# Minibinder variants against an Aeromonas protein

The target was the large polyvalent protein-associated domain-containing protein from Aeromonas.

Target sequence: MKQPYYRIPVFNAGFYLFTGPSQRVKDFLEPRLLPCSYESVCRDLDECGGYSLAYTVKDGVENLLWVPDMEDSIVLFHEALHCGFNILKRVGVPADGNNQEAIAYLQGEIVRGARKVAAKYRYKGKAPGEEPAAGVAQGSGKVCSSHRISQEATA

Starting binder: MTKEERFERNAALLSPEDAEKIRAIYDRLVDAAAASLGPAGREHIERGFATSTPERFRRVVEAF

The two are predicted to dock like this:
């Protein structure tokens, strides 16, 4: 199963985008995370209305952004900001007042990228009238993010 | 072709003002990354800019 991905070359970074129900994120992450990390992330996904995760892979760090409903700009901007901080942390650029332009750039690029890849892959066909993006199965509607890496090694 | 040569080739495709700006941004980010993570941090920034494009550089300049 191929997931939408957006590259941000100037920071040697990128992120996977997930929309809709959190189960798609869980299925993607299960073979990629250590069991204890996977369990922790699954708890977060059940309790949050969006999510940002950075996780270790063999050749670096991958970033993941989950926005159940792309029309929810508050969740989108919130999770994009966390993703931007995760990117800066992994490349070593401090995310403090001396680097406000870097995080501002990243948040903008992540929002732009997420909207671009979501529009391209939004529908593979006409779905039933179900509203999966309501987030009923994924969380309480409270926006939270566990971008602090709970996962150090995944293979 | 070195990462520096690739960077300068892309920077040269910008206006002179934007080229000066992107060089300053690049140096600042490299220095910050190197101070924090040493050679690995420097390498991330250098590789990122070397594999980018002039259009991406313009977006960086506009945001910074």
């Amino acid at each position: 199963m191929k997931q939408p991905y957006y590259r941000i070359p100037v920071f040697n970074a990128g992120f996977y985008l997930f929309t809709g129900p959190s189960q798609r994120v869980k299925d993607f992450l299960e073979p990629r995370l250590l069991p204890c990390s996977y369990e922790s992330v699954c708890r977060d996904l059940d309790e949050c209305g969006g999510y940002s995760l950075a996780y270790t892979v063999k050749d670096g760090v991958e970033n993941l952004l989950w926005v159940p409903d792309m029309e929810d700009s508050i969740v989108l901007f919130h999770e994009a900001l966390h993703c931007g901080f995760n990117i800066l942390k992994r490349v070593g650029v401090p995310a403090d007042g001396n680097n406000q332009e870097a995080i501002a750039y990243l948040q903008g690029e992540i929002v732009r990228g997420a909207r671009k890849v979501a529009a391209k892959y939004r529908y593979k066909g006409k779905a039933p009238g179900e509203e999966p993006a309501a987030g009923v199965a994924q969380g309480s509607g409270k926006v939270c993010s566990s971008h602090r890496i709970s996962q150090e090694a995944t293979a | 072709m070195t990462k520096e040569e690739r960077f300068e080739r892309n920077a040269a495709l910008l206006s002179p003002e934007d080229a000066e700006k992107i060089r300053a941004i690049y140096d600042r980010l490299v220095d910050a990354a190197a101070a924090s993570l040493g050679p690995a941090g420097r390498e991330h920034i250098e590789r990122g800019f070397a594999t980018s494009t002039p259009e991406r550089f313009r977006r960086v300049v506009e945001a910074f």

All structures and binding changes described here were computed predictions, not laboratory measurements.

## Binder helices around target Pro9, Phe11 and Tyr105

The binder variant carrying p.Arg28Trp and p.Ala63Tyr was predicted to perform far worse than the start, which remained the working design. Arg28 in helix 2 had made no steady contact, while Ala63 in helix 4 had rested on target Tyr105. The variant could not be placed reliably, so neither change could be singled out.

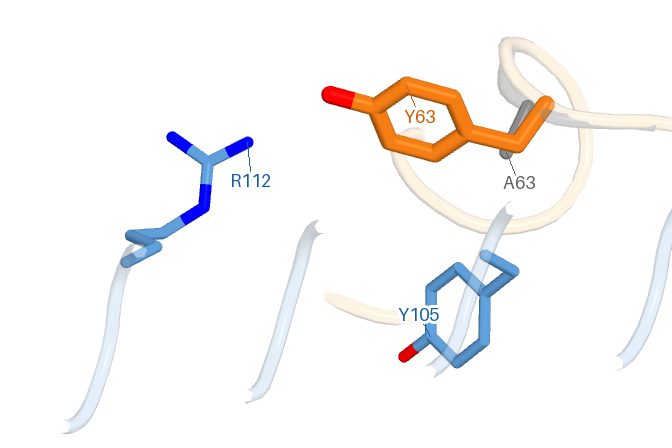
p.Ala63Tyr overlaid on the earlier pose near target Tyr105 and Arg112, with the old side chain gray, the new one orange and target residues blue. Only one of the repeated predictions is pictured each time, with dashes for its possible hydrogen bonds; the description keeps to bonds found in a majority of the models.

The modelled effect of p.Ile45Asn with p.Phe64Asn was a large drop in target engagement. Ile45 in helix 3 had lain against target Phe11 and Val91, and the C-terminal Phe64 against target Glu101, Ala102 and Tyr105. No dependable pose emerged; polar asparagines may have been poor substitutes for these hydrophobic side chains.

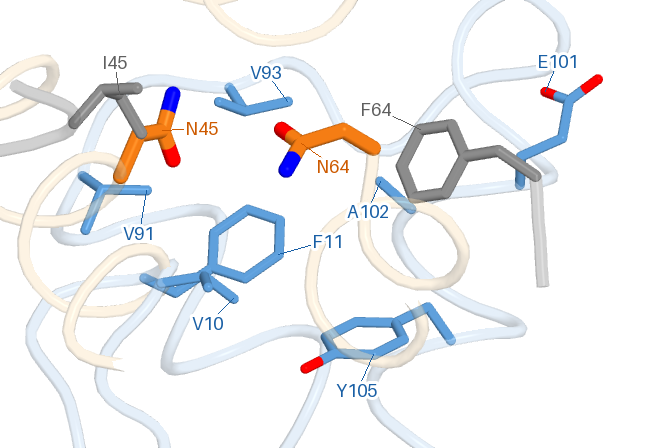
p.Ile45Asn and p.Phe64Asn overlaid on the earlier pose near target Phe11, Val91 and Tyr105.

With p.Arg47Ser and p.Arg56Glu, predicted binding was far stronger, and this variant became the working design. Position 47 in helix 3 gave up only a glancing contact with target Asn12. Arg56 in helix 4 had formed a hydrogen bond to target Tyr6 and a salt bridge to target Glu109; Glu56 kept only the packing against target Pro9. Elsewhere, binder Ser52 gained a hydrogen bond to the target Val10 backbone, and binder His44 lost one to Asn12. The binder may have settled differently, but the contacts did not readily explain the gain.

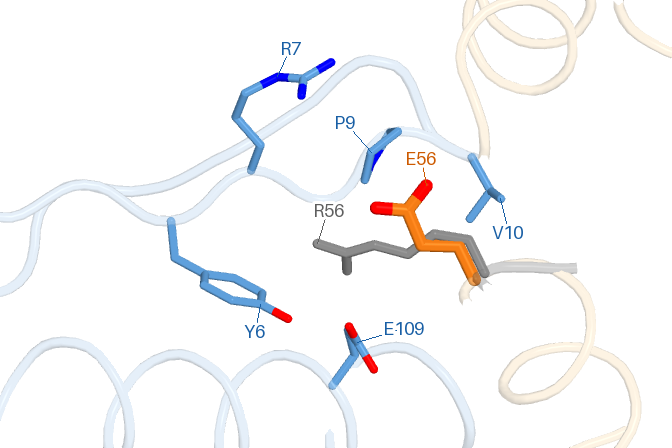
p.Arg56Glu beside target Tyr6, Pro9 and Glu109.

The variant with p.Arg28Met and p.Phe64Met was expected to lose much of its affinity. In the working design, Arg28 hydrogen-bonded to the backbone of target Asn98, a residue that Met28 only grazed. Met64 kept the same neighbours as phenylalanine. The missing bond, the missing aromatic ring or both could have been responsible.

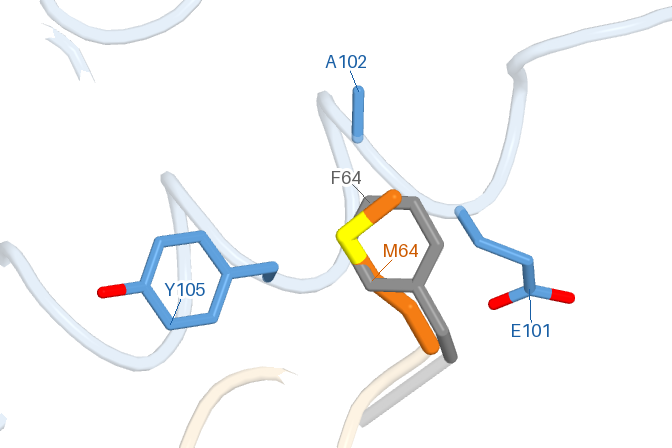
p.Phe64Met beside target Glu101, Ala102 and Tyr105.

Grafting p.Ala33Leu and p.Phe64Lys onto the working design greatly loosened its predicted grip and left the pose uncertain. Ala33 in helix 2 had just reached target Val91, Gly92 and Val93, where leucine may not have fitted. Lysine also put a flexible, charged chain in place of the terminal ring.

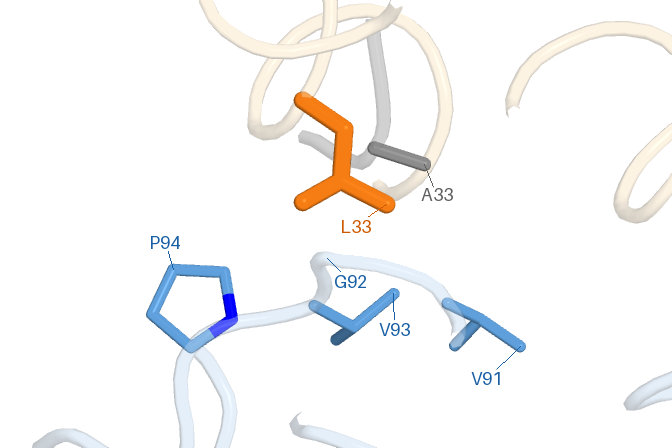
p.Ala33Leu overlaid on the earlier pose near target Val91, Gly92 and Val93.

The variant combining p.Gly48Phe and p.Phe64Gln performed far worse in the prediction, with no reliable placement. Gly48 in helix 3 had skimmed target Pro9, Val10 and Asn12. Glycine allows a very close approach, which a ring could have blocked, although the change at position 64 may also have contributed.

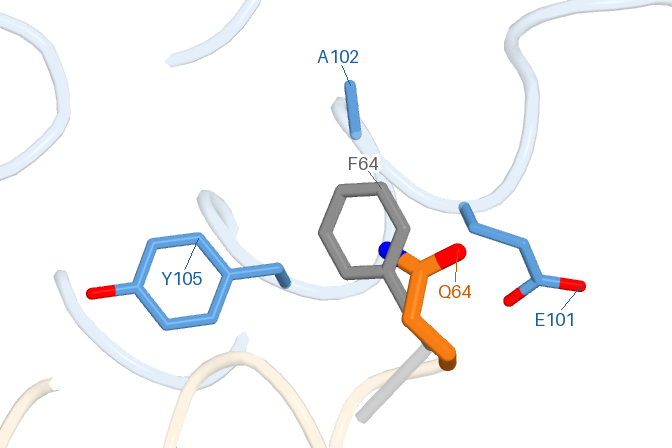
p.Phe64Gln overlaid on the earlier pose near target Glu101, Ala102 and Tyr105.

## The target's Val91 patch and the binder's C-terminus

Together, p.Leu37Tyr and p.Ile45Leu improved computed target engagement, and both were carried into the working design. Tyr37 in helix 2 preserved leucine's packing against target Val91 and Gly92 and added a hydrogen bond to the target Lys89 backbone, something a leucine side chain cannot do. Leu45 stayed on target Phe11 but left Val91. Binder Ala32 now met target Val93, and binder His44 regained hydrogen bonding to target Asn12. The added polar contacts plausibly helped, though neither change was tested alone.

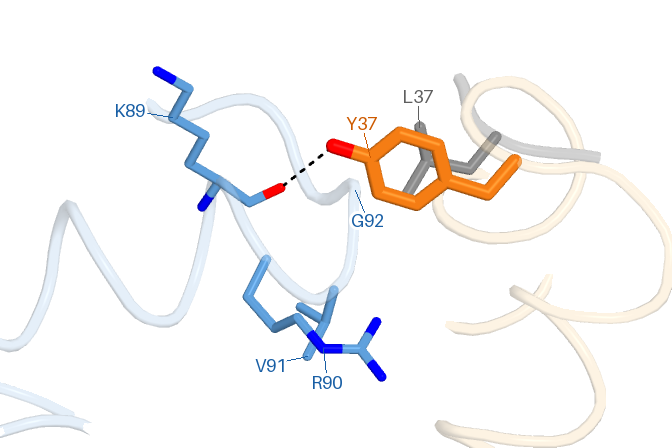
p.Leu37Tyr beside target Lys89, Val91 and Gly92.

The variant with p.Leu45Phe and p.Phe64Asn was predicted to bind far less strongly. Its pose was unresolved. Phenylalanine may have been too bulky for leucine's place against target Phe11, while asparagine offered less surface to target Ala102 and Tyr105.

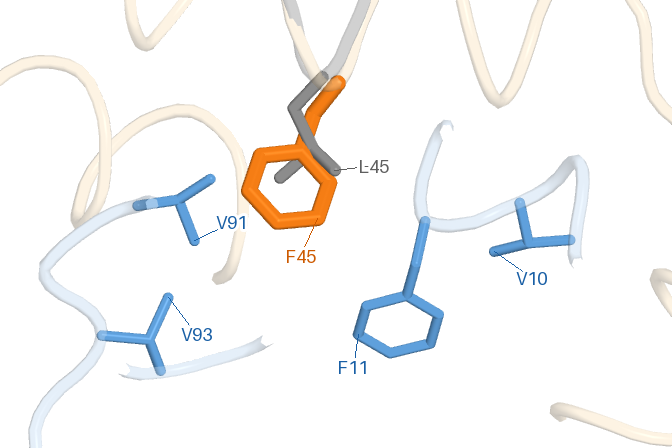
p.Leu45Phe beside target Val10, Phe11, Val91 and Val93.

Pairing p.Leu45Ala with p.Phe64Asn was expected to cost a great deal of affinity, and again gave no trustworthy pose. Alanine may have fallen short of target Phe11. However, Asn, Phe and Ala at binder position 45 had all come with Asn64, so their own effects remained unclear.

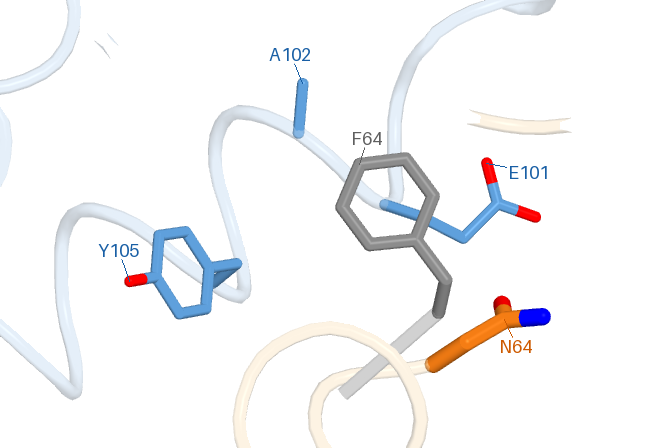
p.Phe64Asn overlaid on the earlier pose near target Glu101, Ala102 and Tyr105.

Adding p.Val60Trp and p.Phe64Tyr sharply weakened the modelled grip. Val60 in helix 4 had nestled against target Val10 and Tyr105, and Phe64 also leaned on Tyr105. Enlarging both may have crowded this surface, but the predicted complex was too uncertain to show it.

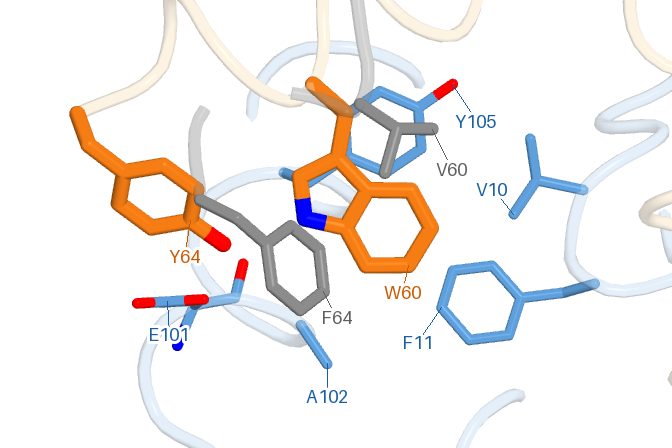
p.Val60Trp and p.Phe64Tyr beside target Val10, Ala102 and Tyr105.

Against the target, the p.Tyr37Ser and p.His44Ser variant was computed to perform far worse. Ser37 lost the bond to target Lys89 and hardly reached target Val91 and Gly92. His44 had combined hydrogen bonds to target Asn12 with packing against target Asn12, Arg90 and Val91; Ser44 retained only some of the bonding. The short serines probably left the patch poorly covered, and new contacts, including a salt bridge from binder Arg28 to target Glu101, did not compensate.

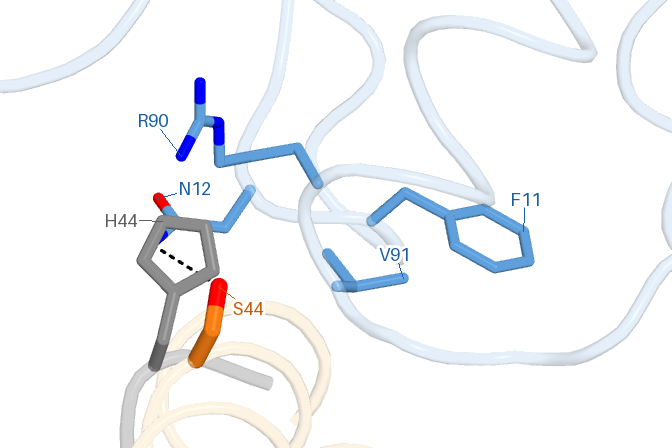
p.His44Ser beside target Asn12, Arg90 and Val91.

With p.Thr51Ser and p.Phe64Gln, predicted engagement was comparable to that of the working design, which was retained. Position 51 in helix 3 brushed target Arg7 and Pro9 either way. Gln64 held on to target Glu101 but not Ala102 or Tyr105. The terminal ring thus seemed dispensable here, which cast suspicion on p.Gly48Phe in the earlier Gln64 variant, although the background had differed.

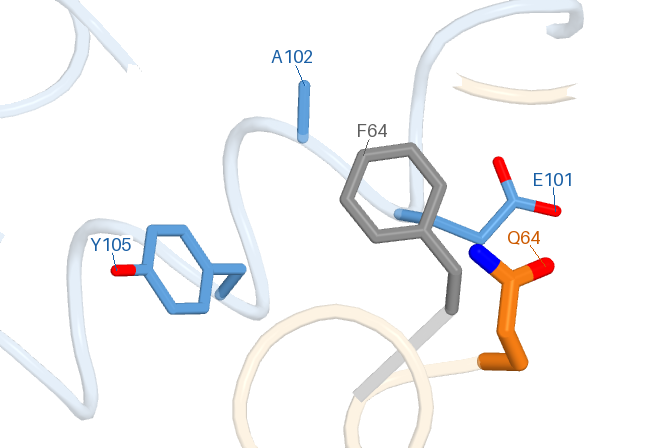
p.Phe64Gln beside target Glu101, Ala102 and Tyr105.

The p.Ala12Arg and p.Tyr37Lys variant was predicted to bind about as strongly as the working design and was not adopted. Binder position 12 in helix 1 had no lasting contact before or after. Lys37 still lay against target Val91 and Gly92, presumably through its long aliphatic stem, but lacked the bond to target Lys89. Nearby, binder Ser36 lost its hydrogen bond to Gly92, while binder His44 traded some contacts for a bond to the target Phe11 backbone. Packing at position 37 may therefore have mattered more than the hydroxyl.

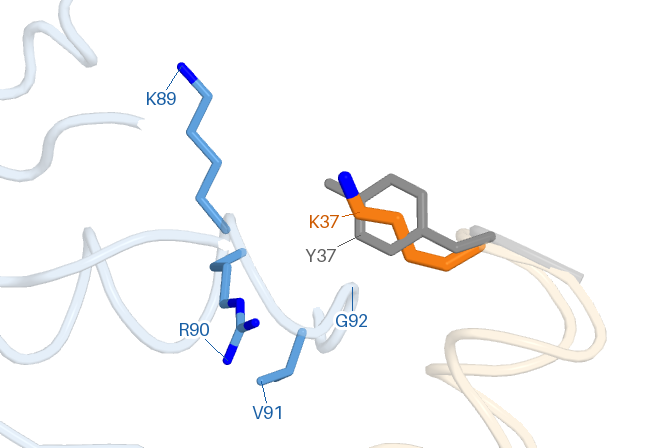
p.Tyr37Lys beside target Lys89, Val91 and Gly92.

## The surfaces around target Val10, Asn12 and Tyr105

The combination of p.Gly48Leu and p.Phe49Tyr brought a large expected loss of affinity, without a credible pose. Leucine may have obstructed the close approach of Gly48 to target Pro9, Val10 and Asn12, as suspected for phenylalanine. Tyrosine also added a hydroxyl to the ring that had contacted the nonpolar target Val10.

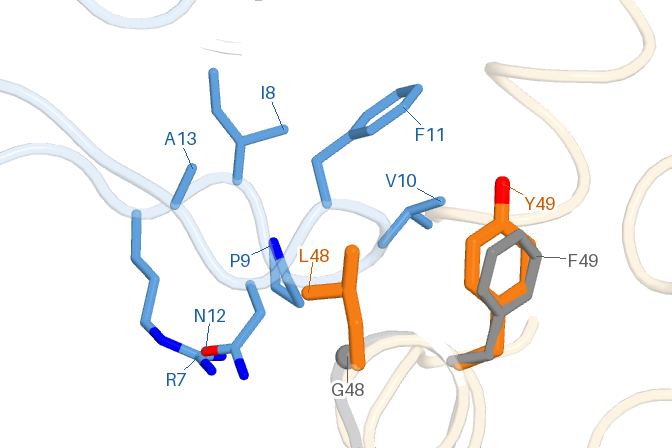
p.Gly48Leu and p.Phe49Tyr overlaid on the earlier pose near target Pro9, Val10 and Asn12.

Grafting on p.His44Ala and p.Phe64Asn left the predicted grip much looser. Ala44 made no hydrogen bonds to target Asn12 and only brushed it and target Val91. Asn64 retained target Glu101 alone, and binder Phe57 came away from target Val10. Losses across several patches probably added up.

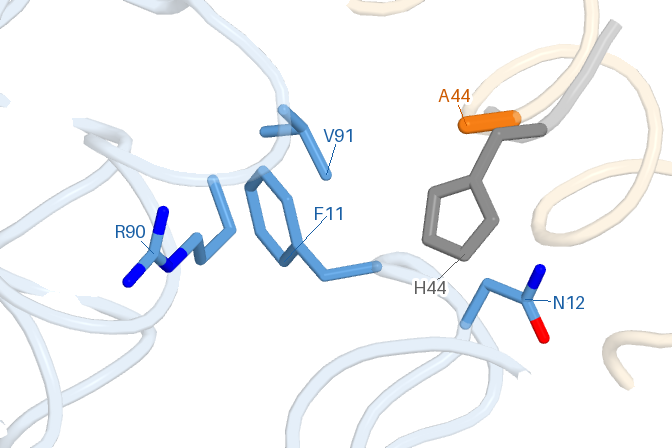
p.His44Ala beside target Asn12, Arg90 and Val91.

The variant bearing p.Ala33Ile and p.Ala63Ile fared far worse in the modelling, and its position was uncertain. Ala33 had sat close to target Val91 and Gly92, and Ala63 against target Tyr105. Crowding would be consistent with this result and with the earlier Leu33 and Tyr63 variants.

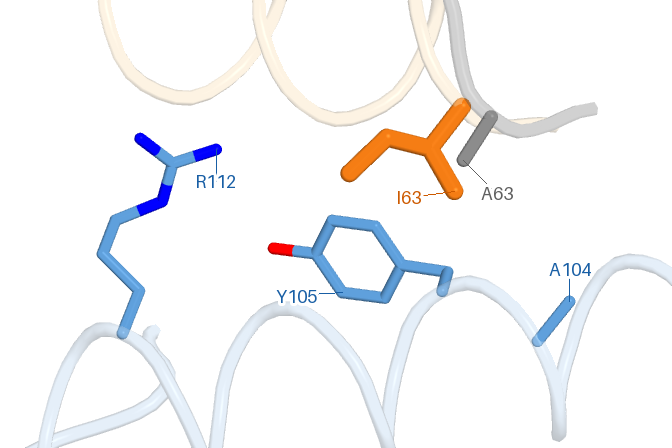
p.Ala63Ile beside target Ala104, Tyr105 and Arg112.

The computed effect of p.His44Ser with p.Phe64Asn was greatly reduced engagement. Ser44 made only faint contact with target Asn12 and Arg90, and Asn64 again kept just target Glu101. Added packing of binder Leu45 against target Val91 and binder Arg59 against target Glu109 apparently could not replace what the histidine and phenylalanine had supplied.

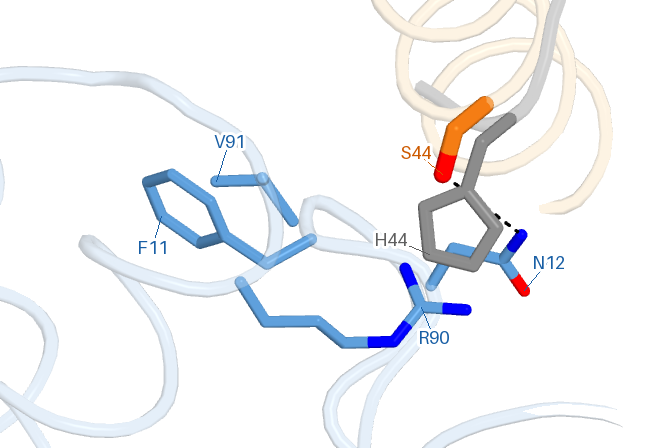
p.His44Ser beside target Phe11, Asn12 and Arg90.

## The whole interface

The best design overall carried p.Leu37Tyr, p.Ile45Leu, p.Arg47Ser and p.Arg56Glu. It was predicted to bind far better than the start, with a confidently modelled interface.

Final binder: MTKEERFERNAALLSPEDAEKIRAIYDRLVDAAAASYGPAGREHLESGFATSTPEEFRRVVEAF

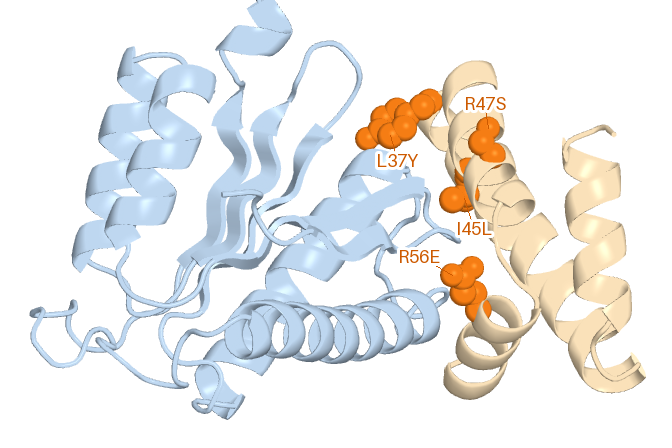
The final complex, with the target pale blue, the binder pale orange and side chains that differ from the start as orange spheres.

The predictions favored hydrophobic cover for the target's loops: binder Leu29 and Leu45 on target Phe11, binder Leu29 and Ala32 on target Val93, and binder Phe49, Phe57 and Val60 on target Val10. Around this, binder Ser36 and Ser52 bonded to the target backbone, binder His44 both bonded to and packed against target Asn12, and binder Arg59 paired with target Glu109.

Position 37 suited a long side chain, tyrosine or lysine, across target Val91 and Gly92. Ser47 with Glu56 was preferred to the pair of arginines. Phenylalanine was the safest choice at position 64, against target Tyr105, although glutamine was tolerated in one variant.

The predictions argued against enlarging binder Ala33, Gly48, Val60 or Ala63, shortening His44 or Tyr37, or placing asparagine at position 64. Because all changes came in pairs, each of these single-position preferences remained an inference.